Antibody Fv variants against a CUB domain of human cubilin

The target is a CUB domain of human cubilin, a receptor involved in vitamin B12 uptake. The site spans beta strands and neighbouring loops, and the binder is an antibody Fv.

Target sequence: CGGTLYGDRGSFTSPGYPGTYPNNTYCEWVLVAPAGRLVTINFYFISIDDPGDCVQNYLTLYDGPNASSPSSGPYCGGDTSIAPFVASSNQVFIKFHADYARRPSAFRLTWDS

Starting design: VH: QVQLQESGPGLVKPSETLSLTCTVSGFSLSNYDDHWVRQAPGKGLEWLGVIYENRTPYYNTPFTSRLTISVDTSKNQFSLKLSSVTAADTAVYYCARISRRRRQHWGQGTLVTVSS VL: EIVLTQSPDFQSVTPKEKVTITCRASQSVFFVLHWYQQKPDQSPKLLIKHADELESGIPSRFSGSGSGTDFTLTINSLEAEDAATYYCQQRLQLPPTFGQGTKLEIK

The two are predicted to dock like this:
Amino acid sequence: CGGTLYGDRGSFTSPGYPGTYPNNTYCEWVLVAPAGRLVTINFYFISIDDPGDCVQNYLTLYDGPNASSPSSGPYCGGDTSIAPFVASSNQVFIKFHADYARRPSAFRLTWDS
Amino acid sequence: QVQLQESGPGLVKPSETLSLTCTVSGFSLSNYDDHWVRQAPGKGLEWLGVIYENRTPYYNTPFTSRLTISVDTSKNQFSLKLSSVTAADTAVYYCARISRRRRQHWGQGTLVTVSS
Amino acid sequence: EIVLTQSPDFQSVTPKEKVTITCRASQSVFFVLHWYQQKPDQSPKLLIKHADELESGIPSRFSGSGSGTDFTLTINSLEAEDAATYYCQQRLQLPPTFGQGTKLEIK
Repeated sequence: CGGTLYGDRGSFTSPGYPGTYPNNTYCEWVLVAPAGRLVTINFYFISIDDPGDCVQNYLTLYDGPNASSPSSGPYCGGDTSIAPFVASSNQVFIKFHADYARRPSAFRLTWDS
Repeated sequence: QVQLQESGPGLVKPSETLSLTCTVSGFSLSNYDDHWVRQAPGKGLEWLGVIYENRTPYYNTPFTSRLTISVDTSKNQFSLKLSSVTAADTAVYYCARISRRRRQHWGQGTLVTVSS
Repeated sequence: EIVLTQSPDFQSVTPKEKVTITCRASQSVFFVLHWYQQKPDQSPKLLIKHADELESGIPSRFSGSGSGTDFTLTINSLEAEDAATYYCQQRLQLPPTFGQGTKLEIK
């Protein structure tokens, strides 16, 4: 799972979608839109089972090409309360960390620029 | 702690615009979004739309052409405008603030009647 | 949009009895289903979030279970103040949707 995704728009999902992601799943994506464009990420849905403070299972977005960039998150649980993430450049780094899900869990994100 | 209160006219004429304001008081943490929900007399709950903390709105499909939700941060308020109302828009209107990992806070509701 | 269907629409119940209300979703909502209580002339009050997580300040006689498409709200020993209308809500996808409601009355 993970890798570099190119384009002015797209979508991606948790591993095993529409099923639950495997135990010990650690994915990293870099979204690269055309130069001069700003990436917007929409949470089509998120359902990340976590027992507490988004420590065991979570999704984090970064406004830039790597984990040194300003972050948004961590995100866990499920809810439509997550605003679209508007990046300041054409690159977004995305980290998914999942140790164990006790309940069916998945996510789908979309992006445009 | 956090309290929400709806205000606005209780009677609106058909074809006019329904306008309501929700005033938020008390301490509120970050990572919230603000919602409008309505309930016609004797009916169930109907979600109208949301405005996120970053001021991005999203409206339920039947209302996309008539509904505007906006924010006035200087007054700790968010507002609803629903244009071209009919008797079908008669309802109790609730505002709510929802934090992803925190409690929900609801206003007490205000009845708006659409009648000549 | 995701349609939620509650059962029953109405139930007349005796204090101290166990009450069960169901909610069925038209497609999987995973665990992103919430339960609300609404008393006459009051706003909705969150009881259960994420199917089975009891909200702070809600009595332990309330509990929730289920995942996917089938969910249950249980009141283990009904009290008179529990007479109300109960709604399930999915918040997996926009627009969030409510069930049609279940009205409980005390005999």

All structures and outcomes here reflect how a prediction model sees the interface, and none is an experimental measurement. Binder residues carry H: for the heavy chain or L: for the light chain, and target residues have no prefix. Numbering is sequential along each chain. Each design is made from and compared with the reference, the best design so far.

Mutating H:Asp33 to Ser and H:Glu53 to Tyr is predicted to strengthen binding slightly. H:Ser33 stays against Ser81 without the aspartate's hydrogen bond, while H:Tyr53 reaches Ala83 from a position that had no stable contact. The added nonpolar contact may explain the gain. This design becomes the reference.

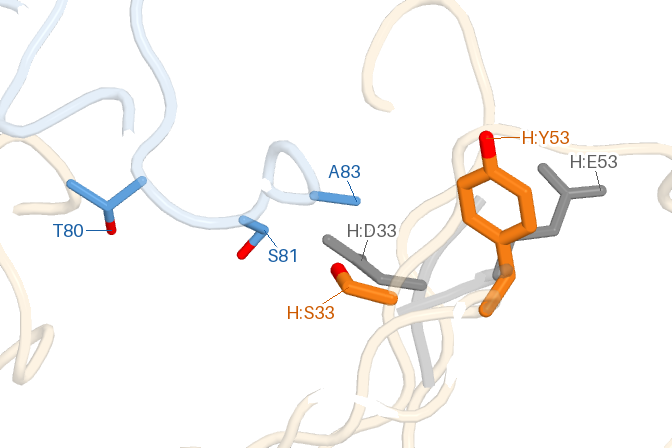
H:Asp33 to Ser and H:Glu53 to Tyr near Ser81 and Ala83, with old side chains gray, new ones orange and target residues blue. Throughout, dashed lines are the polar contacts of just the one model drawn; the discussion ignores those that don't recur across predictions.

With L:Val32 to Leu and L:Arg91 to Leu, computed binding drops sharply. In the reference, L:Val32 lies against Ser47 and Gly78, and L:Arg91 forms a salt bridge with Asp79 and hydrogen bonds with Thr80 and Ser81. The variant cannot be placed reliably, so crowding and lost polar bonds are only possible causes.

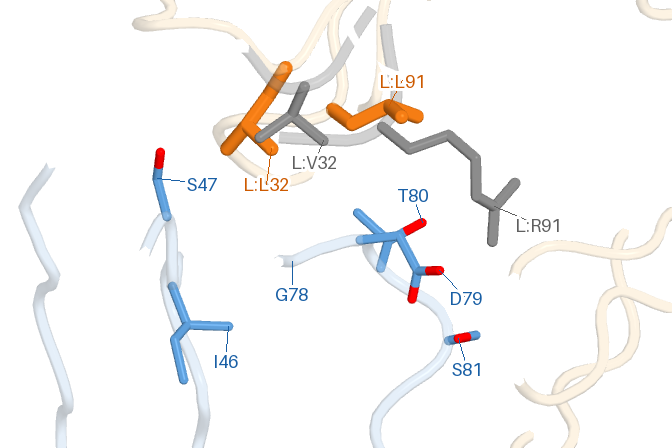
L:Val32 to Leu and L:Arg91 to Leu near Ser47, Gly78 and Asp79.

A design combining L:Phe31 to Asp, L:Glu53 to Gln and L:Arg91 to Glu is predicted to bind far worse. It removes a ring that covers Ser47, Ile48, Asp49, Gly77 and Arg103, whereas L:Glu53 only grazes Arg103. No dependable pose emerges, but new carboxylates near Asp49 and Asp79 would plausibly be repelled.

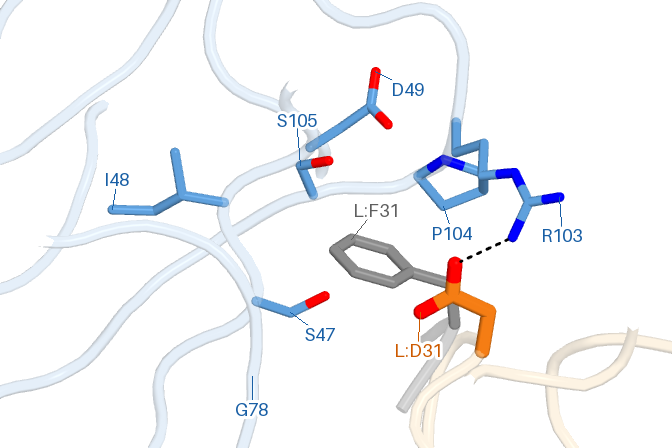
L:Phe31 to Asp near Ser47, Asp49 and Arg103.

Changing H:Ile98 to Arg and L:His50 to Val is predicted to be neutral. H:Arg98 gains a salt bridge with Asp79, but L:Val50 lacks the histidine's contact with Gly77 and its hydrogen bond to the Gly78 backbone. H:Arg102 also leaves Cys76 and Asp79. Gains and losses may cancel, and the reference stands.

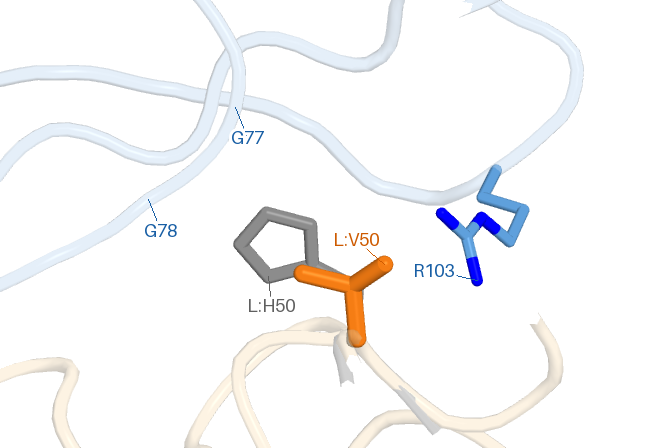
L:His50 to Val near Gly77, Gly78 and Arg103.

Together, L:Phe30 to Lys, L:Val32 to Glu and L:Leu92 to Tyr are predicted to weaken binding greatly. In the reference, L:Phe30 rests on Phe45, Ser47, Pro104, Ser105 and Ala106, and L:Leu92 also meets Phe45. The new pose is uncertain, but burying charges at L:30 and L:32 in place of nonpolar side chains is probably costly.

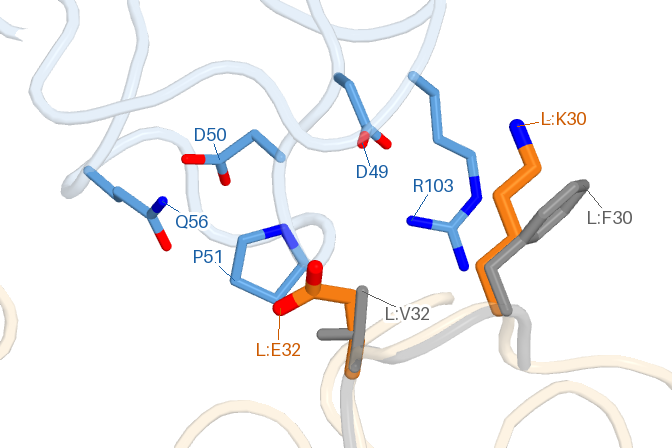
L:Phe30 to Lys and L:Val32 to Glu near Asp49, Asp50 and Arg103, with the old binder overlaid on the new pose.

After H:Tyr52 to Leu, H:Arg102 to Tyr and L:Gln93 to Asn, computed binding goes down. H:Leu52 keeps Ser81 and Ala83 but loses Ile82, Pro84 and the hydrogen bond to the Thr80 backbone, as might be expected without the ring and hydroxyl. H:Tyr102 gives up the arginine's contacts with Cys76 and Asp79, while L:93 remains peripheral.

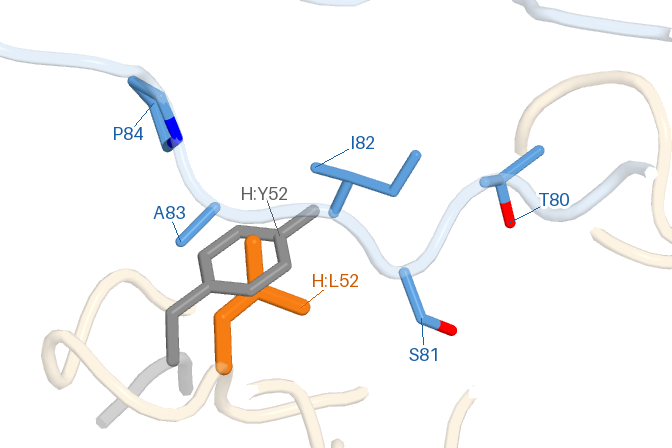
H:Tyr52 to Leu along the stretch from Thr80 to Pro84.

The combination of L:Phe30 to Leu, L:Arg91 to Ala and L:Gln93 to Ile is predicted to be deleterious. L:Leu30 touches Ser47 and Pro104 but no longer reaches Phe45, Ser105 or Ala106. L:Ala91 retains only the backbone hydrogen bond with Thr80, and L:Ile93 makes little contact. Either of the smaller side chains at L:30 and L:91 could be responsible.

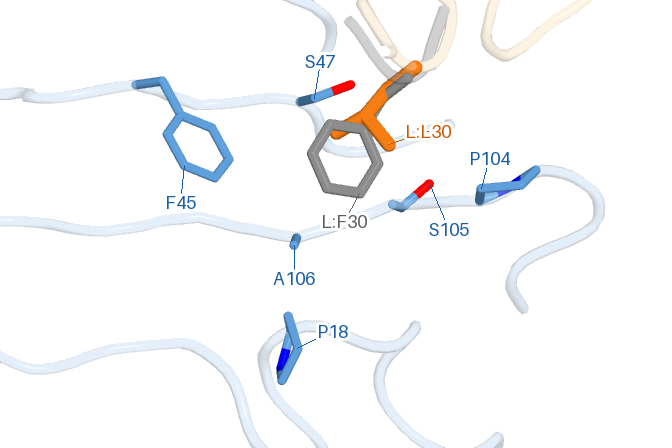
L:Phe30 to Leu near Phe45, Pro104 and Ala106.

A design with H:Thr56 to Trp, L:Phe31 to Leu and L:Glu53 to Gln is predicted to bind worse. H:Trp56 adds contact with Thr40, and L:Gln53 stays marginal. L:Leu31 gains a backbone hydrogen bond to Ser47 but loses Ile48 and Gly77, and neighbouring L:Phe30 leaves Pro104. This suggests that a flat ring at L:31 fits the surface better.

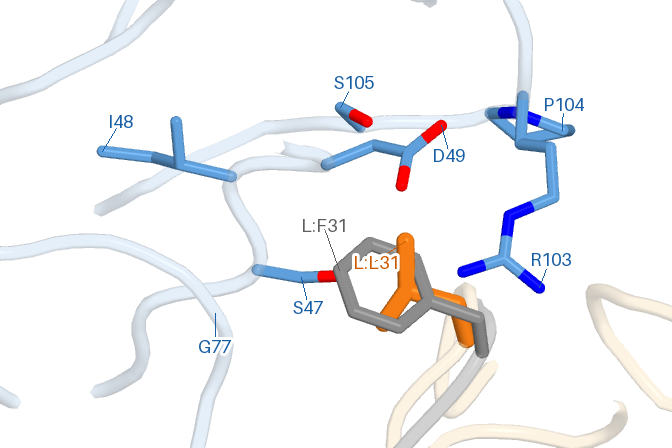
L:Phe31 to Leu near Ile48, Asp49 and Gly77.

With H:Thr56 to Ile, L:Arg91 to Ala and L:Gln93 to Ile, computed binding goes up. H:Ile56 offers Pro84 a more hydrophobic partner, and L:Ile93 settles against Tyr44, which the glutamine only brushed. L:Ala91 keeps the backbone bond with Thr80, so the arginine's salt bridge appears dispensable here. Both light-chain mutations also appeared alongside L:Phe30 to Leu, which points to that leucine as the earlier liability, although H:Ile56 differs too. This design becomes the reference.

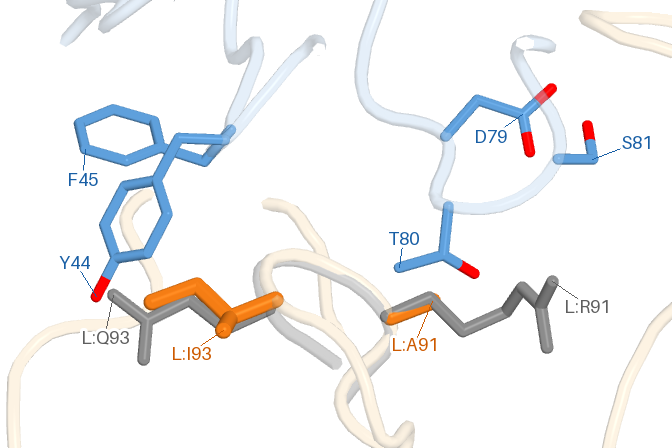
L:Arg91 to Ala and L:Gln93 to Ile near Tyr44, Asp79 and Thr80.

Introducing L:Phe30 to Leu, L:Asp52 to Glu and L:Pro96 to Leu is predicted to weaken binding. L:Leu30 again loses Phe45, Ser105 and Ala106. L:Asp52 pairs with both Arg102 and Arg103 of the target, whereas the longer glutamate pairs only with Arg103. Closer contact between L:Leu96 and Thr80 apparently does not compensate.

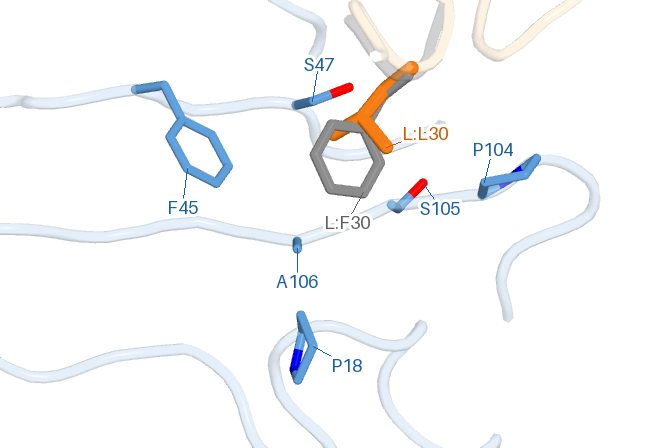
L:Phe30 to Leu beside Phe45, Ser47 and Ser105.

The pair H:Ile56 to Val and L:Ile93 to Asn is predicted to be deleterious. H:Val56 still meets Pro84, but the polar L:Asn93 only skims Tyr44, and both L:Ala91 and L:Leu94 lose their hold on Thr80. Isoleucine against Tyr44 may help seat this light-chain loop, though its effect is not isolated.

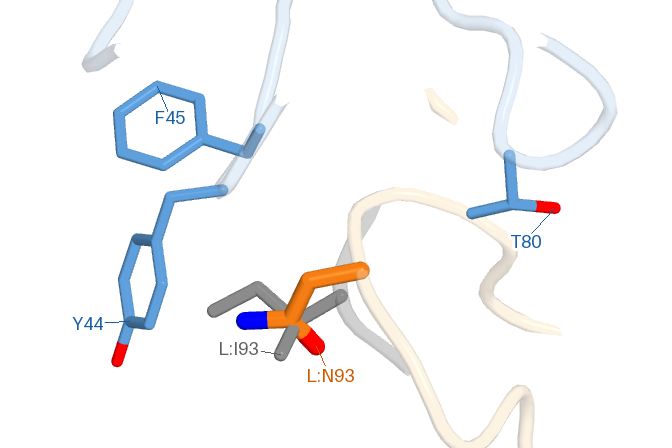
L:Ile93 to Asn near Tyr44, Phe45 and Thr80.

Combining L:Phe30 to Leu, L:Val32 to Leu and L:Ala91 to Ser sends computed binding far down. L:Leu30 loses Phe45, and L:Ser91 loses the backbone bond with Thr80. L:Leu32 keeps the valine's partners, yet adjacent L:Phe31 comes away from Ile48 and Gly77. Extra bulk at L:32 may displace its neighbours, consistent with the earlier design carrying that leucine.

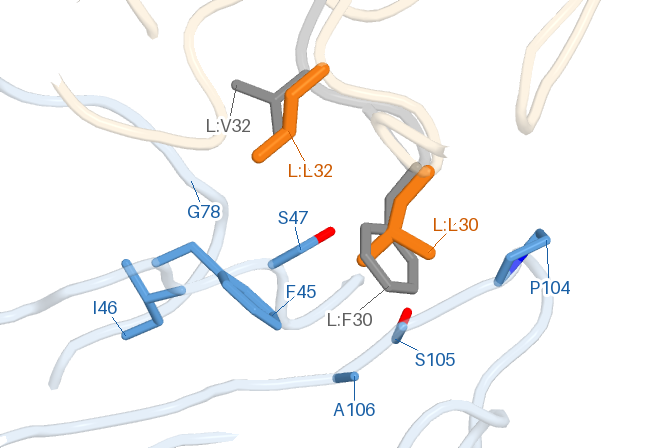
L:Phe30 to Leu and L:Val32 to Leu near Phe45, Ser47 and Gly78.

A design carrying H:Ser28 to Thr, H:Asn31 to Lys and H:Tyr58 to Arg is predicted to bind slightly better. None of the old residues has a stable target contact, and neither does H:Thr28. H:Lys31 now forms a hydrogen bond with Ser72, and H:Arg58 one with Asn42, probably because long, flexible donors can reach these outlying polar groups. This design becomes the reference.

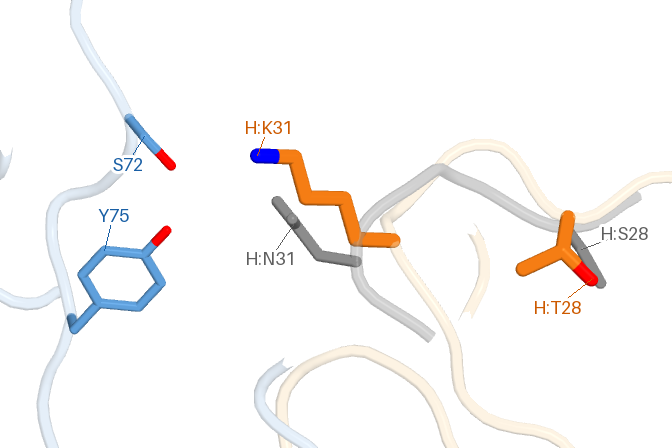
H:Asn31 to Lys and H:Ser28 to Thr, shown with Ser72 and Tyr75.

Mutating H:Asn54 to Phe and L:Phe30 to Leu is predicted to be strongly deleterious. H:Phe54 trades a hydrogen bond to the Pro84 backbone for nonpolar contact with Ala83, Pro84 and Val86, while H:Tyr53 loses Ala83. L:Leu30 keeps Phe45 this time but not Ser105 or Ala106. Disturbing both chains at once may account for the size of the drop.

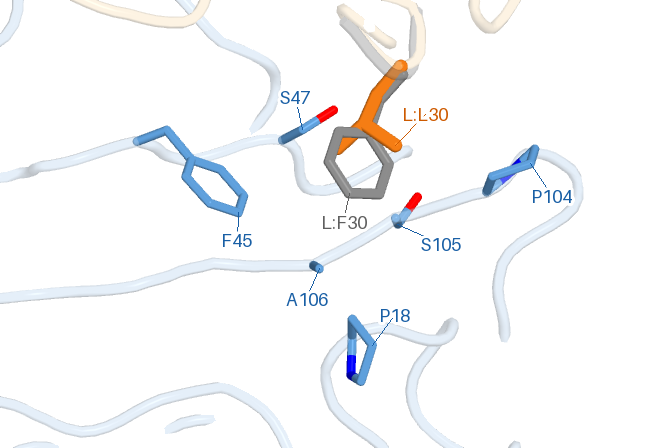
L:Phe30 to Leu beside Phe45, Ser105 and Ala106.

With H:Ile56 to Tyr, H:Arg101 to Lys and L:His50 to Thr, computed binding falls. H:Tyr56 adds Val86, and H:Lys101 preserves the hydrogen bond to the Gly52 backbone. The likelier costs are the bond to Gly78, which the shorter L:Thr50 does not make, and salt bridges lost between H:Arg102 and Asp79 and between L:Asp52 and the target's Arg102.

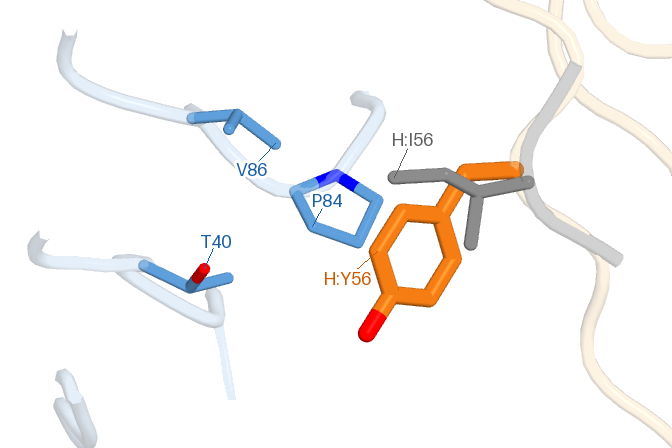
H:Ile56 to Tyr near Thr40, Pro84 and Val86.

Changing H:Lys31 to Tyr, H:Asn54 to Val and L:Leu94 to Tyr is predicted to weaken binding. H:Tyr31 maintains a hydrogen bond with Ser72. H:Val54 touches Val86 but cannot make the asparagine's bond to the Pro84 backbone, and L:Tyr94 has little of the leucine's contact with Thr80. These losses, with others at Asn42 and Tyr44, seem to outweigh new heavy-chain contacts with Ser81 and Gly73.

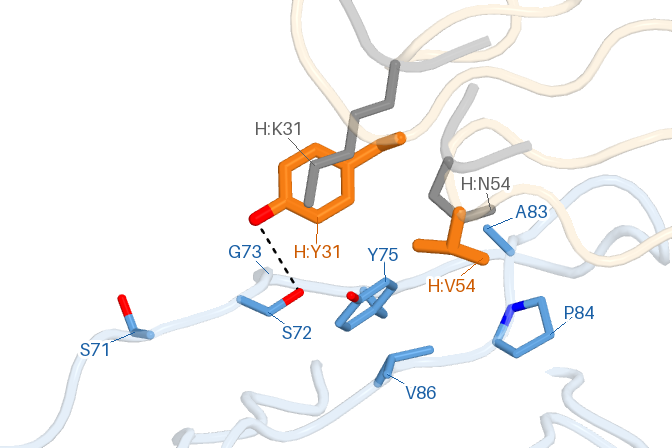
H:Lys31 to Tyr and H:Asn54 to Val near Ser72, Pro84 and Val86.

The best design overall differs from the start by H:Thr28, H:Lys31, H:Ser33, H:Tyr53, H:Ile56, H:Arg58, L:Ala91 and L:Ile93. It is predicted to bind far better than the start, with a confidently modelled interface.

Final design: VH: QVQLQESGPGLVKPSETLSLTCTVSGFTLSKYSDHWVRQAPGKGLEWLGVIYYNRIPRYNTPFTSRLTISVDTSKNQFSLKLSSVTAADTAVYYCARISRRRRQHWGQGTLVTVSS VL: EIVLTQSPDFQSVTPKEKVTITCRASQSVFFVLHWYQQKPDQSPKLLIKHADELESGIPSRFSGSGSGTDFTLTINSLEAEDAATYYCQQALILPPTFGQGTKLEIK

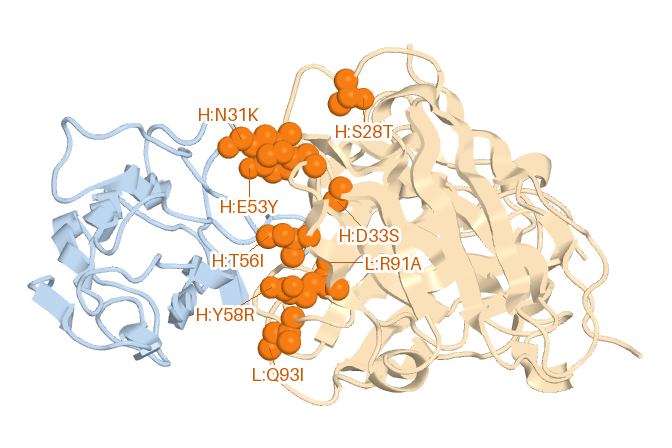
The final complex, with the target pale blue, the binder pale orange and side chains that differ from the start as orange spheres.

Because every design changes several residues, preferences at single positions are inferences. On the light chain, the predictions favor phenylalanine at L:30 over Phe45 and Pro104 to Ala106, phenylalanine at L:31 over Ser47 to Asp49, and a compact valine at L:32. They also favor L:His50 bonding to Gly78, L:Asp52 pairing with the target's Arg102 and Arg103, and aliphatic side chains at L:93 and L:94 against Tyr44 and Thr80. Alanine suffices at L:91, where the backbone makes the bond.

On the heavy chain, the predictions favor H:Tyr52 along Thr80 to Pro84, H:Tyr53 on Ala83, H:Asn54 bonding to the Pro84 backbone, H:Ile56 on that proline, and long hydrogen-bond donors at H:31 and H:58. They argue against leucine or charged residues at L:30 to L:32, and against exchanging hydrogen bonds to the target's backbone for nonpolar bulk.